Biochemist: The target is a bacterial HicB-like antitoxin domain-containing protein: MSKLLKYTVILEKGTSSYGAYVPDLPGCVAVGETKEEVLQLIQEAISFHLEDLQESGQPIPQPTSTSEIVTLSI

The starting binder is an antibody Fv: VH: QVQLVQSGAEVKKPGASVKVSCKAFGYTFTDYMMHWVRQAPGQGLEWVGWIFIILGVTNYAQKFQGRVTMTRDTSISTAYMELSRLRSDDTAVYYCAREDISPYKLDIWGQGTMVTVSS VL: DIQMTQSPSSVSASVGDRVTIACRASESVSRRFNWYQQRPGKAPQLLIYAASNLESGVPSRFSGSGSGTDFTLTINSLQPEDFATYYCQQNLHEPLTFGGGTKLEIK

Co-folded model of the target and the binder:
């Protein structure tokens, strides 16, 4: 039975590509040409990073980051 | 063809700041992370931190927190490291190094920038 | 912080010799482990990544092995250009840490 974990991913469009970063997993990043591609790549990167941590005998970091949209009038 | 070219050597007094530049050639600058690593004379290698170029997200070794700032200018494919409140034990060659995001290797290094801190 | 301990700190060898350099991590780093070569006055250059994978353009006389805490770099049939300092590095845990280096000198 797989355990469902939800990590917050920060995604930004660059000039010709997209970047993704995982605040709860420093160094876990991805770059892709489309939003769909980078989301798939970051999911794979998270899986790899967690496997490496488990092989090392370390507890996996639990998701603690969230995101919110704040609307301002300026 | 792929290379990183760093700014020239610097001589600084204690308490000053230094900003080292690292210009990327021959690859898509925003596709990679950039690390900074230093080497004191006759010593080994010490990791300073990284910047994820496309997002500008940074992470620094704890001993440099509060004194180091890593930035980039994607319009000229250049990364920067600024170290403030310099001490004599900050005397070192400072390297930028590109990280291939997978499989986590520092595959291209700049030539190094000697920073000398002396009174 | 993960301490990376290299041995020996220096070694003298002749062209054609086989040399083995060891590196031990204070905690398991899985295969998140690299080797670098630094010739005098030059920047480090990547040799081996993910413990055993040879970087493109690196001669096949270099090989890496190990996983977890114990890692080895082997140089078969030393060439004149191999006299340099070698550094191990782990990249599983931040801060990224390097070994103290192994200086390989001509005999």
């Amino acid at each position: 039975m797989s355990k469902l974990l939800k990590y917050t991913v920060i995604l930004e469009k660059g000039t010709s590509s997209y970047g993704a970063y995982v605040p709860d997993l420093p160094g876990c990043v991805a770059v892709g040409e489309t939003k769909e591609e980078v989301l798939q790549l970051i999911q794979e990167a998270i899986s790899f990073h967690l496997e490496d941590l488990q092989e090392s005998g370390q507890p996996i970091p639990q998701p603690t980051s969230t995101s919110e949209i704040v609307t301002l009038s300026i | 063809q792929v290379q990183l070219v760093q700014s020239g050597a610097e001589v600084k007094k204690p308490g000053a700041s230094v900003k080292v530049s690292c210009k990327a050639f021959g690859y898509t600058f925003t596709d990679y992370m950039m690390h900074w690593v230093r080497q004191a004379p006759g010593q080994g290698l010490e990791w300073v931190g990284w910047i994820f170029i496309i997002l500008g997200v940074t992470n620094y070794a704890q001993k440099f927190q509060g004194r180091v700032t890593m930035t980039r200018d994607t319009s000229i494919s250049t990364a920067y490291m600024e170290l403030s409140r310099l001490r004599s034990d900050d005397t070192a060659v400072y390297y930028c190094a590109r990280e291939d995001i997978s499989p986590y290797k520092l595959d291209i290094w700049g030539q190094g920038t000697m920073v000398t801190v002396s009174s | 912080d993960i301490q990376m301990t290299q041995s020996p700190s220096s070694v003298s060898a002749s062209v054609g010799d086989r040399v083995t350099i060891a590196c031990r991590a204070s905690e398991s780093v899985s295969r998140r482990f690299n080797w670098y070569q630094q010739r005098p006055g030059k920047a480090p250059q990547l040799l081996i990544y993910a413990a055993s994978n040879l970087e493109s353009g690196v001669p096949s006389r270099f090989s890496g092995s190990g996983s977890g805490t114990d890692f080895t770099l082997t140089i078969n049939s030393l060439q004149p250009e191999d006299f340099a300092t070698y550094y191990c590095q782990q990249n599983l845990h931040e801060p990224l840490t390097f070994g103290g280096g192994t200086k390989l000198e001509i005999k």

Where do they meet?

Structural biologist: VH covers target strands around Tyr21, Val29 and Val31, while VL meets a helix bearing His49, Asp52 and Ser56. Both approach the target's Pro26–Gly27 loop. Numbering is sequential along each chain. All structures and binding effects here are computed, not measured.

Biochemist: With the start as the reference, what does VH Ile101Leu do?

Structural biologist: Ile101, in CDR-H3, rests against target Val29. The edit is predicted to be tolerated, with no real gain. Leucine keeps that contact, so either shape seems to fit. The reference stays.

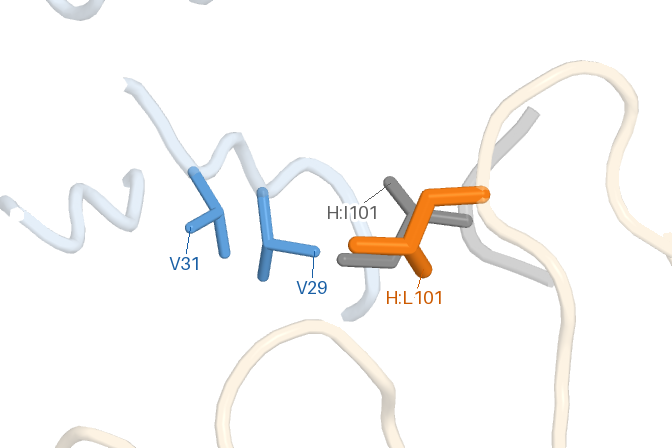
VH Ile101Leu near target Val29 and Val31, with the old side chain gray, the new one orange and target residues blue. Here and below, any dashes link polar atoms that lie close in one sampled model; the text goes by what most predictions agree on, which may be fewer bonds.

Biochemist: And VH Trp50Glu?

Structural biologist: Trp50, in CDR-H2, lies over target Gly27. The variant ranks lower. It cannot be placed reliably, but a charged carboxylate probably substitutes poorly for a broad ring against glycine's exposed backbone.

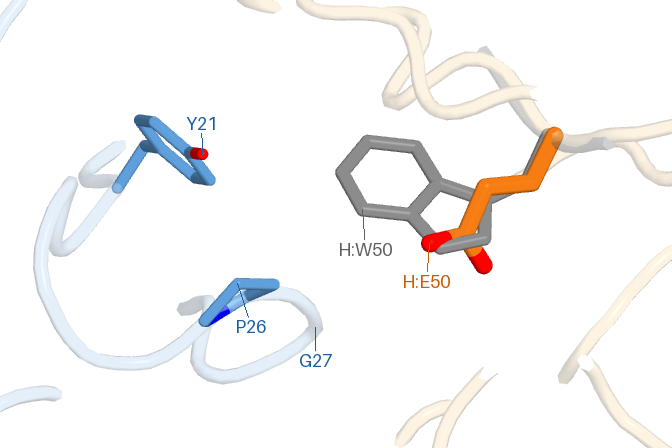
VH Trp50Glu, overlaid on the reference pose, with target Tyr21, Pro26 and Gly27.

Biochemist: What about VH Ile54Pro?

Structural biologist: This CDR-H2 isoleucine contacts target Gly14, Tyr18 and Gly19. The calculation disfavors proline. Its contacts are uncertain; it may reach less far or distort the loop.

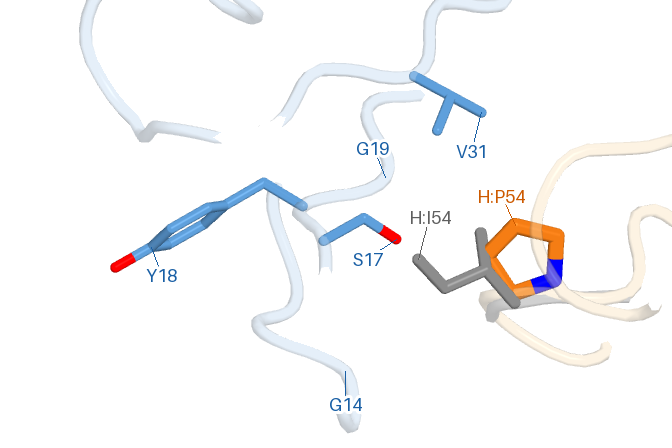
VH Ile54Pro with target Gly14, Tyr18 and Gly19.

Biochemist: How does VH Asp31Met fare?

Structural biologist: Asp31, in CDR-H1, only grazes target Ser17 and Val31. Methionine is predicted to be damaging. No dependable structure emerges, and those faint contacts do not explain the loss.

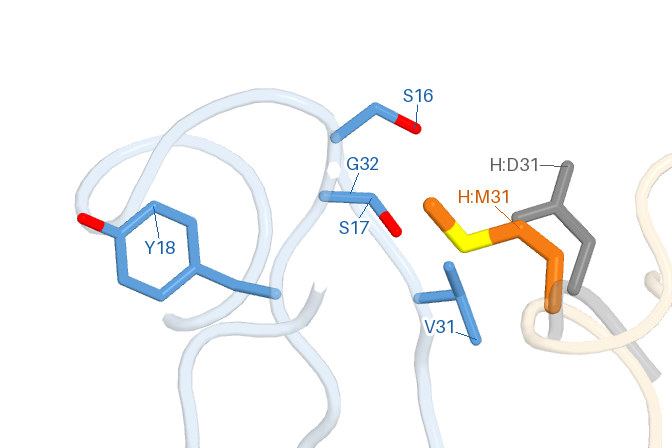
VH Asp31Met, overlaid on the reference pose, with target Ser17 and Val31.

Biochemist: Suppose VH Asp31His comes with VL Arg32Trp?

Structural biologist: Asp31 is peripheral, but Arg32, in CDR-L1, hydrogen-bonds to target His49 and forms a salt bridge with Asp52. The pair ranks lower. Its geometry is unresolved. Tryptophan cannot supply that charge pairing, though either edit could be responsible.

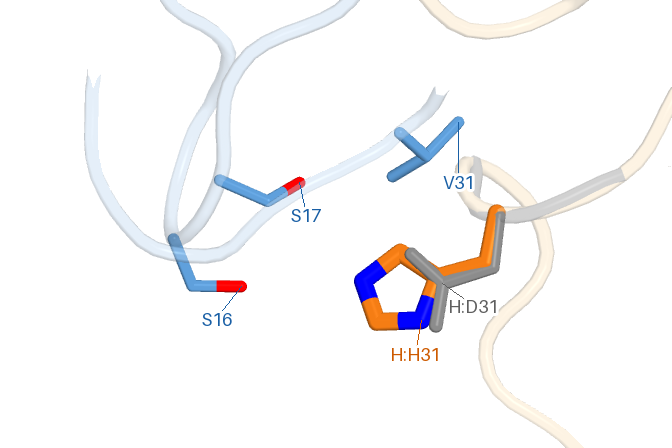
VH Asp31His, overlaid on the reference pose, with target Ser16, Ser17 and Val31.

Biochemist: And VH Phe52Trp with VL Glu94Asn?

Structural biologist: Phe52, in CDR-H2, sits among target Gly19, Tyr21, Val29 and Val31; Glu94, in CDR-L3, skims target Pro26 and Gly27. This trial is disfavored by the calculation. The larger ring might crowd the strands, but placement is unreliable and the edits are not separated.

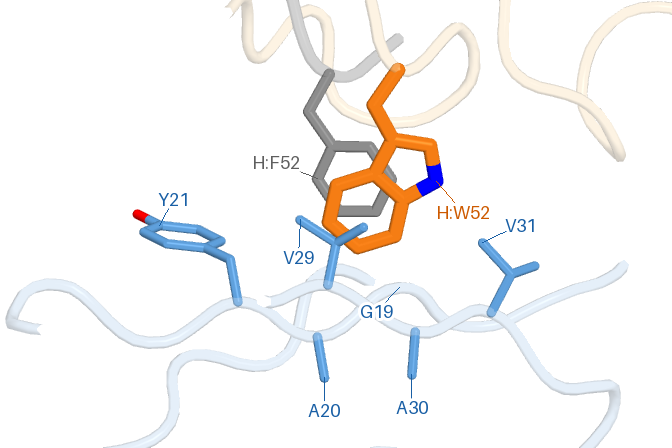
VH Phe52Trp with target Gly19, Tyr21, Val29 and Val31.

Biochemist: What of VH Leu55Lys with VL Leu92Ile?

Structural biologist: Leu55, in CDR-H2, meets target Glu12, Gly19 and Ala20; Leu92, in CDR-L3, meets target Asp52 and Leu53. Together the edits are predicted to be damaging. The new contacts are unclear. Partly burying lysine could cost more than pairing with Glu12 returns, or isoleucine could fit the helix poorly.

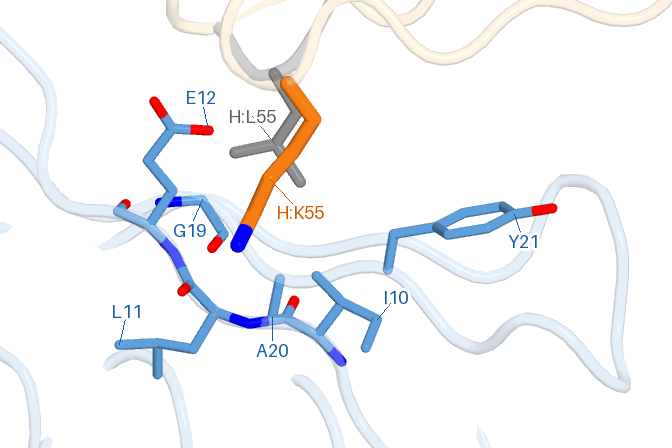
VH Leu55Lys, overlaid on the reference pose, with target Glu12, Gly19 and Ala20.

Biochemist: How about VH Pro103Leu with VL Glu94Tyr?

Structural biologist: Pro103, in CDR-H3, has no consistent target contact, and Glu94 only skims the Pro26–Gly27 loop. This variant ranks far higher and becomes the reference. Tyr94 settles against target Pro26, and VH Ile101 gains contact with target Ala30, while Leu103 makes no stable contact. Aromatic rings often stack well on proline, but an indirect contribution from Leu103 remains possible.

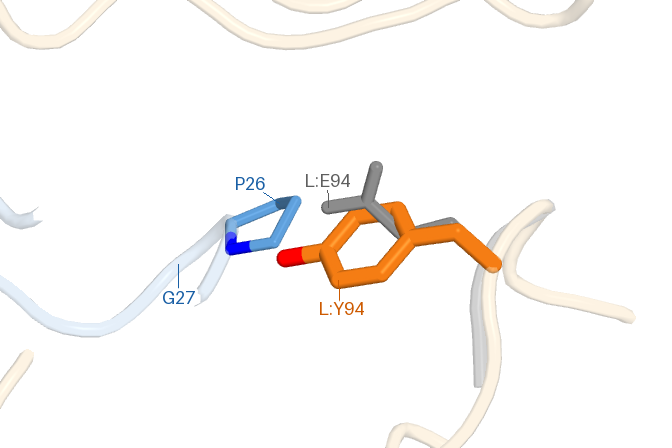
VL Glu94Tyr with target Pro26 and Gly27.

Biochemist: What happens with VH Val57Glu?

Structural biologist: Val57, in CDR-H2, leans on target Tyr21. Glutamate ranks lower. It still reaches Tyr21, which suggests that the ring prefers a nonpolar neighbor to a charge that must shed water.

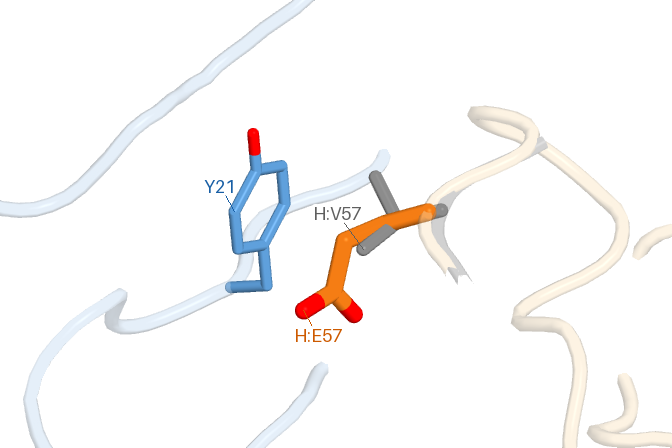
VH Val57Glu with target Tyr21.

Biochemist: And VL His93Leu?

Structural biologist: His93, in CDR-L3, lies against target Gln58. Leucine is favored by the calculation and joins the reference. The partner is unchanged, so the contacts give no clear reason; leucine may better suit glutamine's methylene groups.

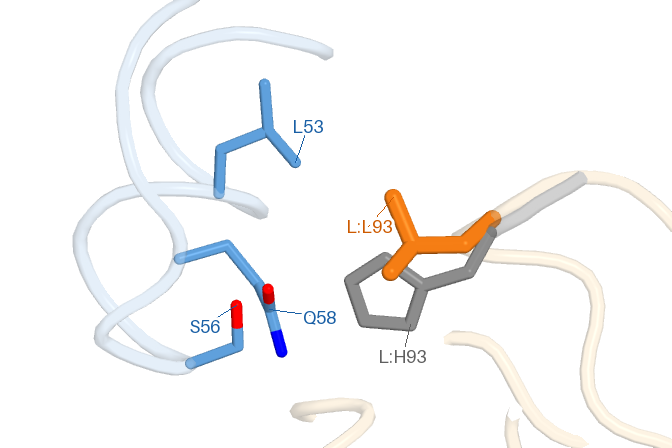
VL His93Leu with target Leu53, Ser56 and Gln58.

Biochemist: What about VH Met33Arg with VH Phe52Val?

Structural biologist: Met33, in CDR-H1, touches target Val29, and Phe52 now covers target Gly19, Val29 and Val31. The combination is predicted to be severely damaging. Arg33 hydrogen-bonds to the backbone of target Gly27, Val52 retains only Val29, and VL Tyr94 loses a contact with Gly27. Lost hydrophobic coverage probably outweighs the new bond, though each edit's share is unknown.

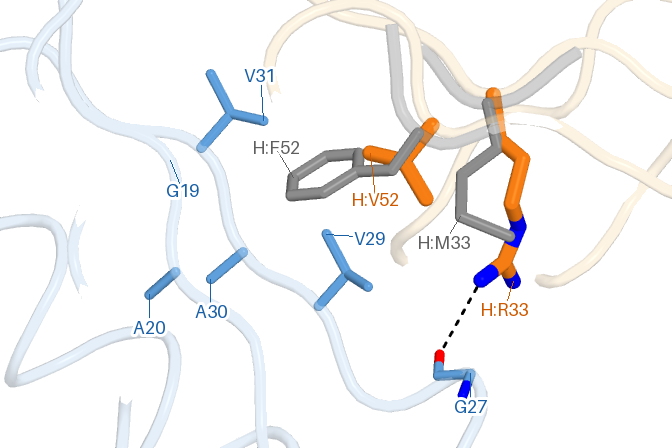
VH Phe52Val and VH Met33Arg with target Gly19, Gly27, Val29 and Val31.

Biochemist: How does VL Val29Ile compare?

Structural biologist: This CDR-L1 valine just brushes target Ser56. The variant ranks about level, so the reference stands. Isoleucine is similarly peripheral. The backbones of VL Ser28 and Ser30 gain hydrogen bonds to target Gln58 and Ser56, respectively, perhaps merely replacing bonds to water.

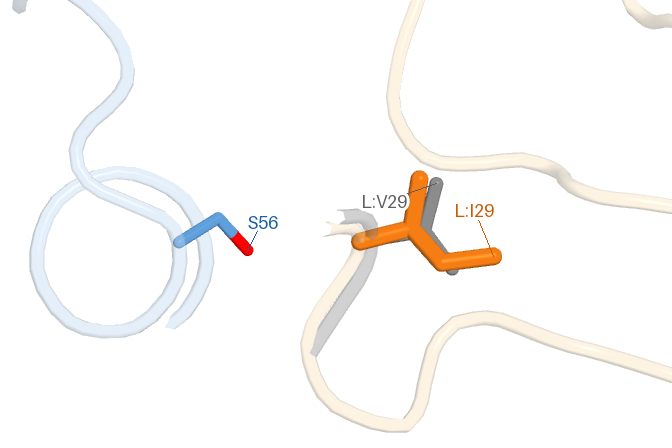
VL Val29Ile with target Ser56.

Biochemist: And VH Met33Ile?

Structural biologist: Met33 rests on target Val29. Isoleucine is predicted to be tolerated, without advantage, and is not kept. It preserves that contact, although VH Trp50 loses target Gly27. Another nonpolar side chain apparently serves here.

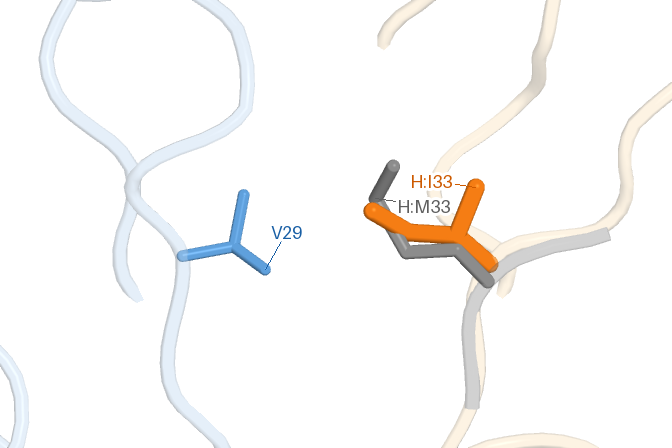
VH Met33Ile with target Val29.

Biochemist: What does VL Tyr94Val do?

Structural biologist: In the current reference, Tyr94 spans target Pro26 and Gly27. The calculation disfavors valine. It reaches only Pro26, suggesting that the ring's breadth matters beyond simple hydrophobicity.

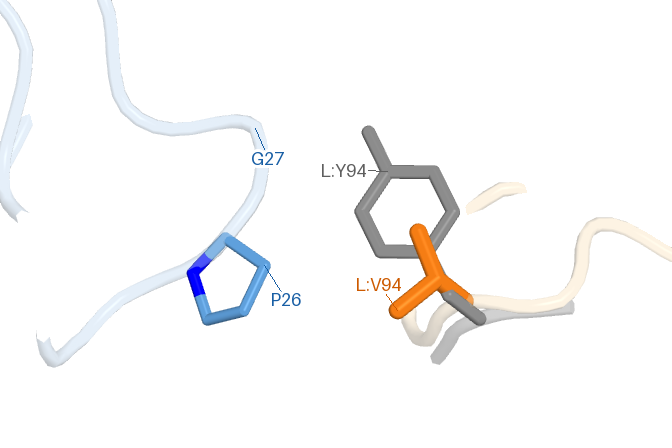
VL Tyr94Val with target Pro26 and Gly27.

Biochemist: What about VH Ile54Leu?

Structural biologist: Ile54 now contacts target Gly14, Ser17, Tyr18, Gly19 and Val31. Leucine is predicted to be advantageous and enters the reference. It keeps Gly14, Tyr18 and Val31, while VH Trp50 gains target Pro26. Moving the branch away from the backbone may let CDR-H2 seat better, even though leucine itself has fewer partners.

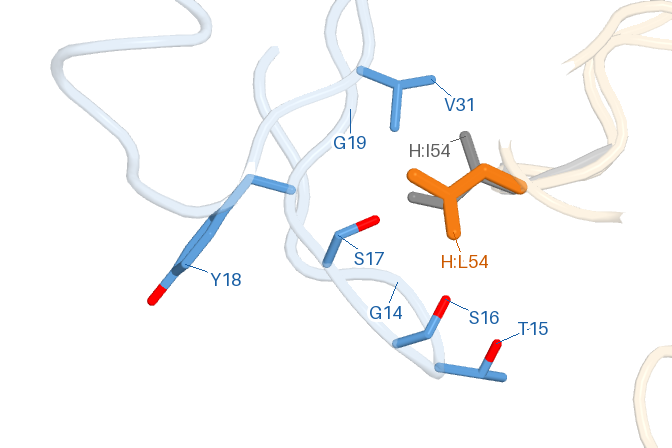
VH Ile54Leu with target Gly14, Tyr18 and Val31.

Biochemist: And VH Leu54Val with VL Tyr94Thr?

Structural biologist: Leu54 lies against target Gly14, Tyr18 and Val31, and Tyr94 against target Pro26. The pair ranks far lower. Val54 only grazes its surroundings, and Thr94 scarcely reaches Pro26. VH Phe52 gains target Gly19, but VH Trp50 loses Pro26 and VL Arg32 loses its hydrogen bond to target His49. Shortening both side chains plausibly loosens the wider interface.

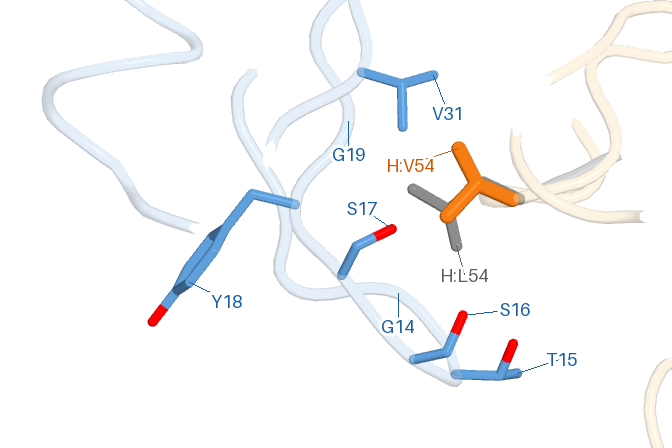
VH Leu54Val with target Gly14, Tyr18 and Val31.

Biochemist: How does VL Tyr94Asn fare?

Structural biologist: Tyr94 sits on target Pro26. Asparagine is disfavored by the calculation. It makes only glancing contact there, and a small polar amide probably cannot replace the ring's surface.

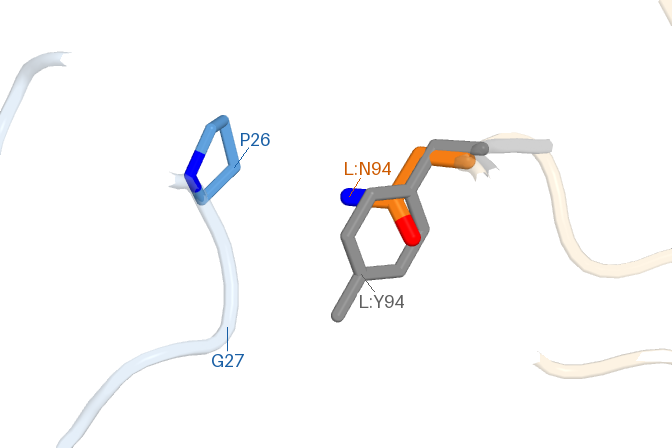
VL Tyr94Asn with target Pro26 and Gly27.

Biochemist: Which design ranks highest overall?

Structural biologist: The one carrying VH Ile54Leu, VH Pro103Leu, VL His93Leu and VL Glu94Tyr. It ranks far higher than the start, with a confidently predicted interface. Its sequence is: VH: QVQLVQSGAEVKKPGASVKVSCKAFGYTFTDYMMHWVRQAPGQGLEWVGWIFILLGVTNYAQKFQGRVTMTRDTSISTAYMELSRLRSDDTAVYYCAREDISLYKLDIWGQGTMVTVSS VL: DIQMTQSPSSVSASVGDRVTIACRASESVSRRFNWYQQRPGKAPQLLIYAASNLESGVPSRFSGSGSGTDFTLTINSLQPEDFATYYCQQNLLYPLTFGGGTKLEIK

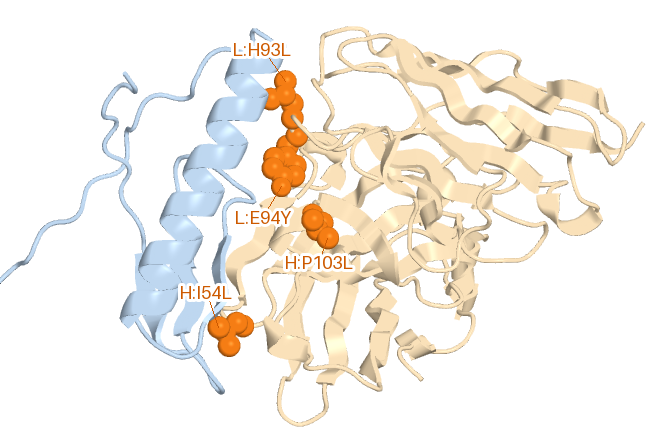
The final complex, with the target pale blue, the binder pale orange and side chains that differ from the start as orange spheres.

Biochemist: So what does this target want from a binder?

Structural biologist: The predictions favor nonpolar coverage of its strands. In VH, that means methionine or isoleucine at 33 and isoleucine or leucine at 101 against target Val29, Phe52 across target Val29 and Val31, Leu54 beside target Tyr18, and Leu55 and Val57 against target Tyr21. At the target's Pro26–Gly27 loop, they favor broad aromatic rings, VH Trp50 and VL Tyr94.

The helix side is more polar. The modelled interface retains VL Arg32 bonded to target His49 and Asp52, VL Ser30 to target Glu55, and VL Glu27 to target Gln58, though no trial isolates these bonds. VL Leu92 and Leu93 add nonpolar contact alongside.

The predictions argue against glutamate at VH 50 or 57, proline at VH 54, methionine at VH 31, and small side chains at VL 94. Replacing VH Phe52, VH Leu55, VL Arg32 or VL Leu92 also looks risky, as does arginine at VH 33 or valine at VH 54, but that evidence comes only from paired edits.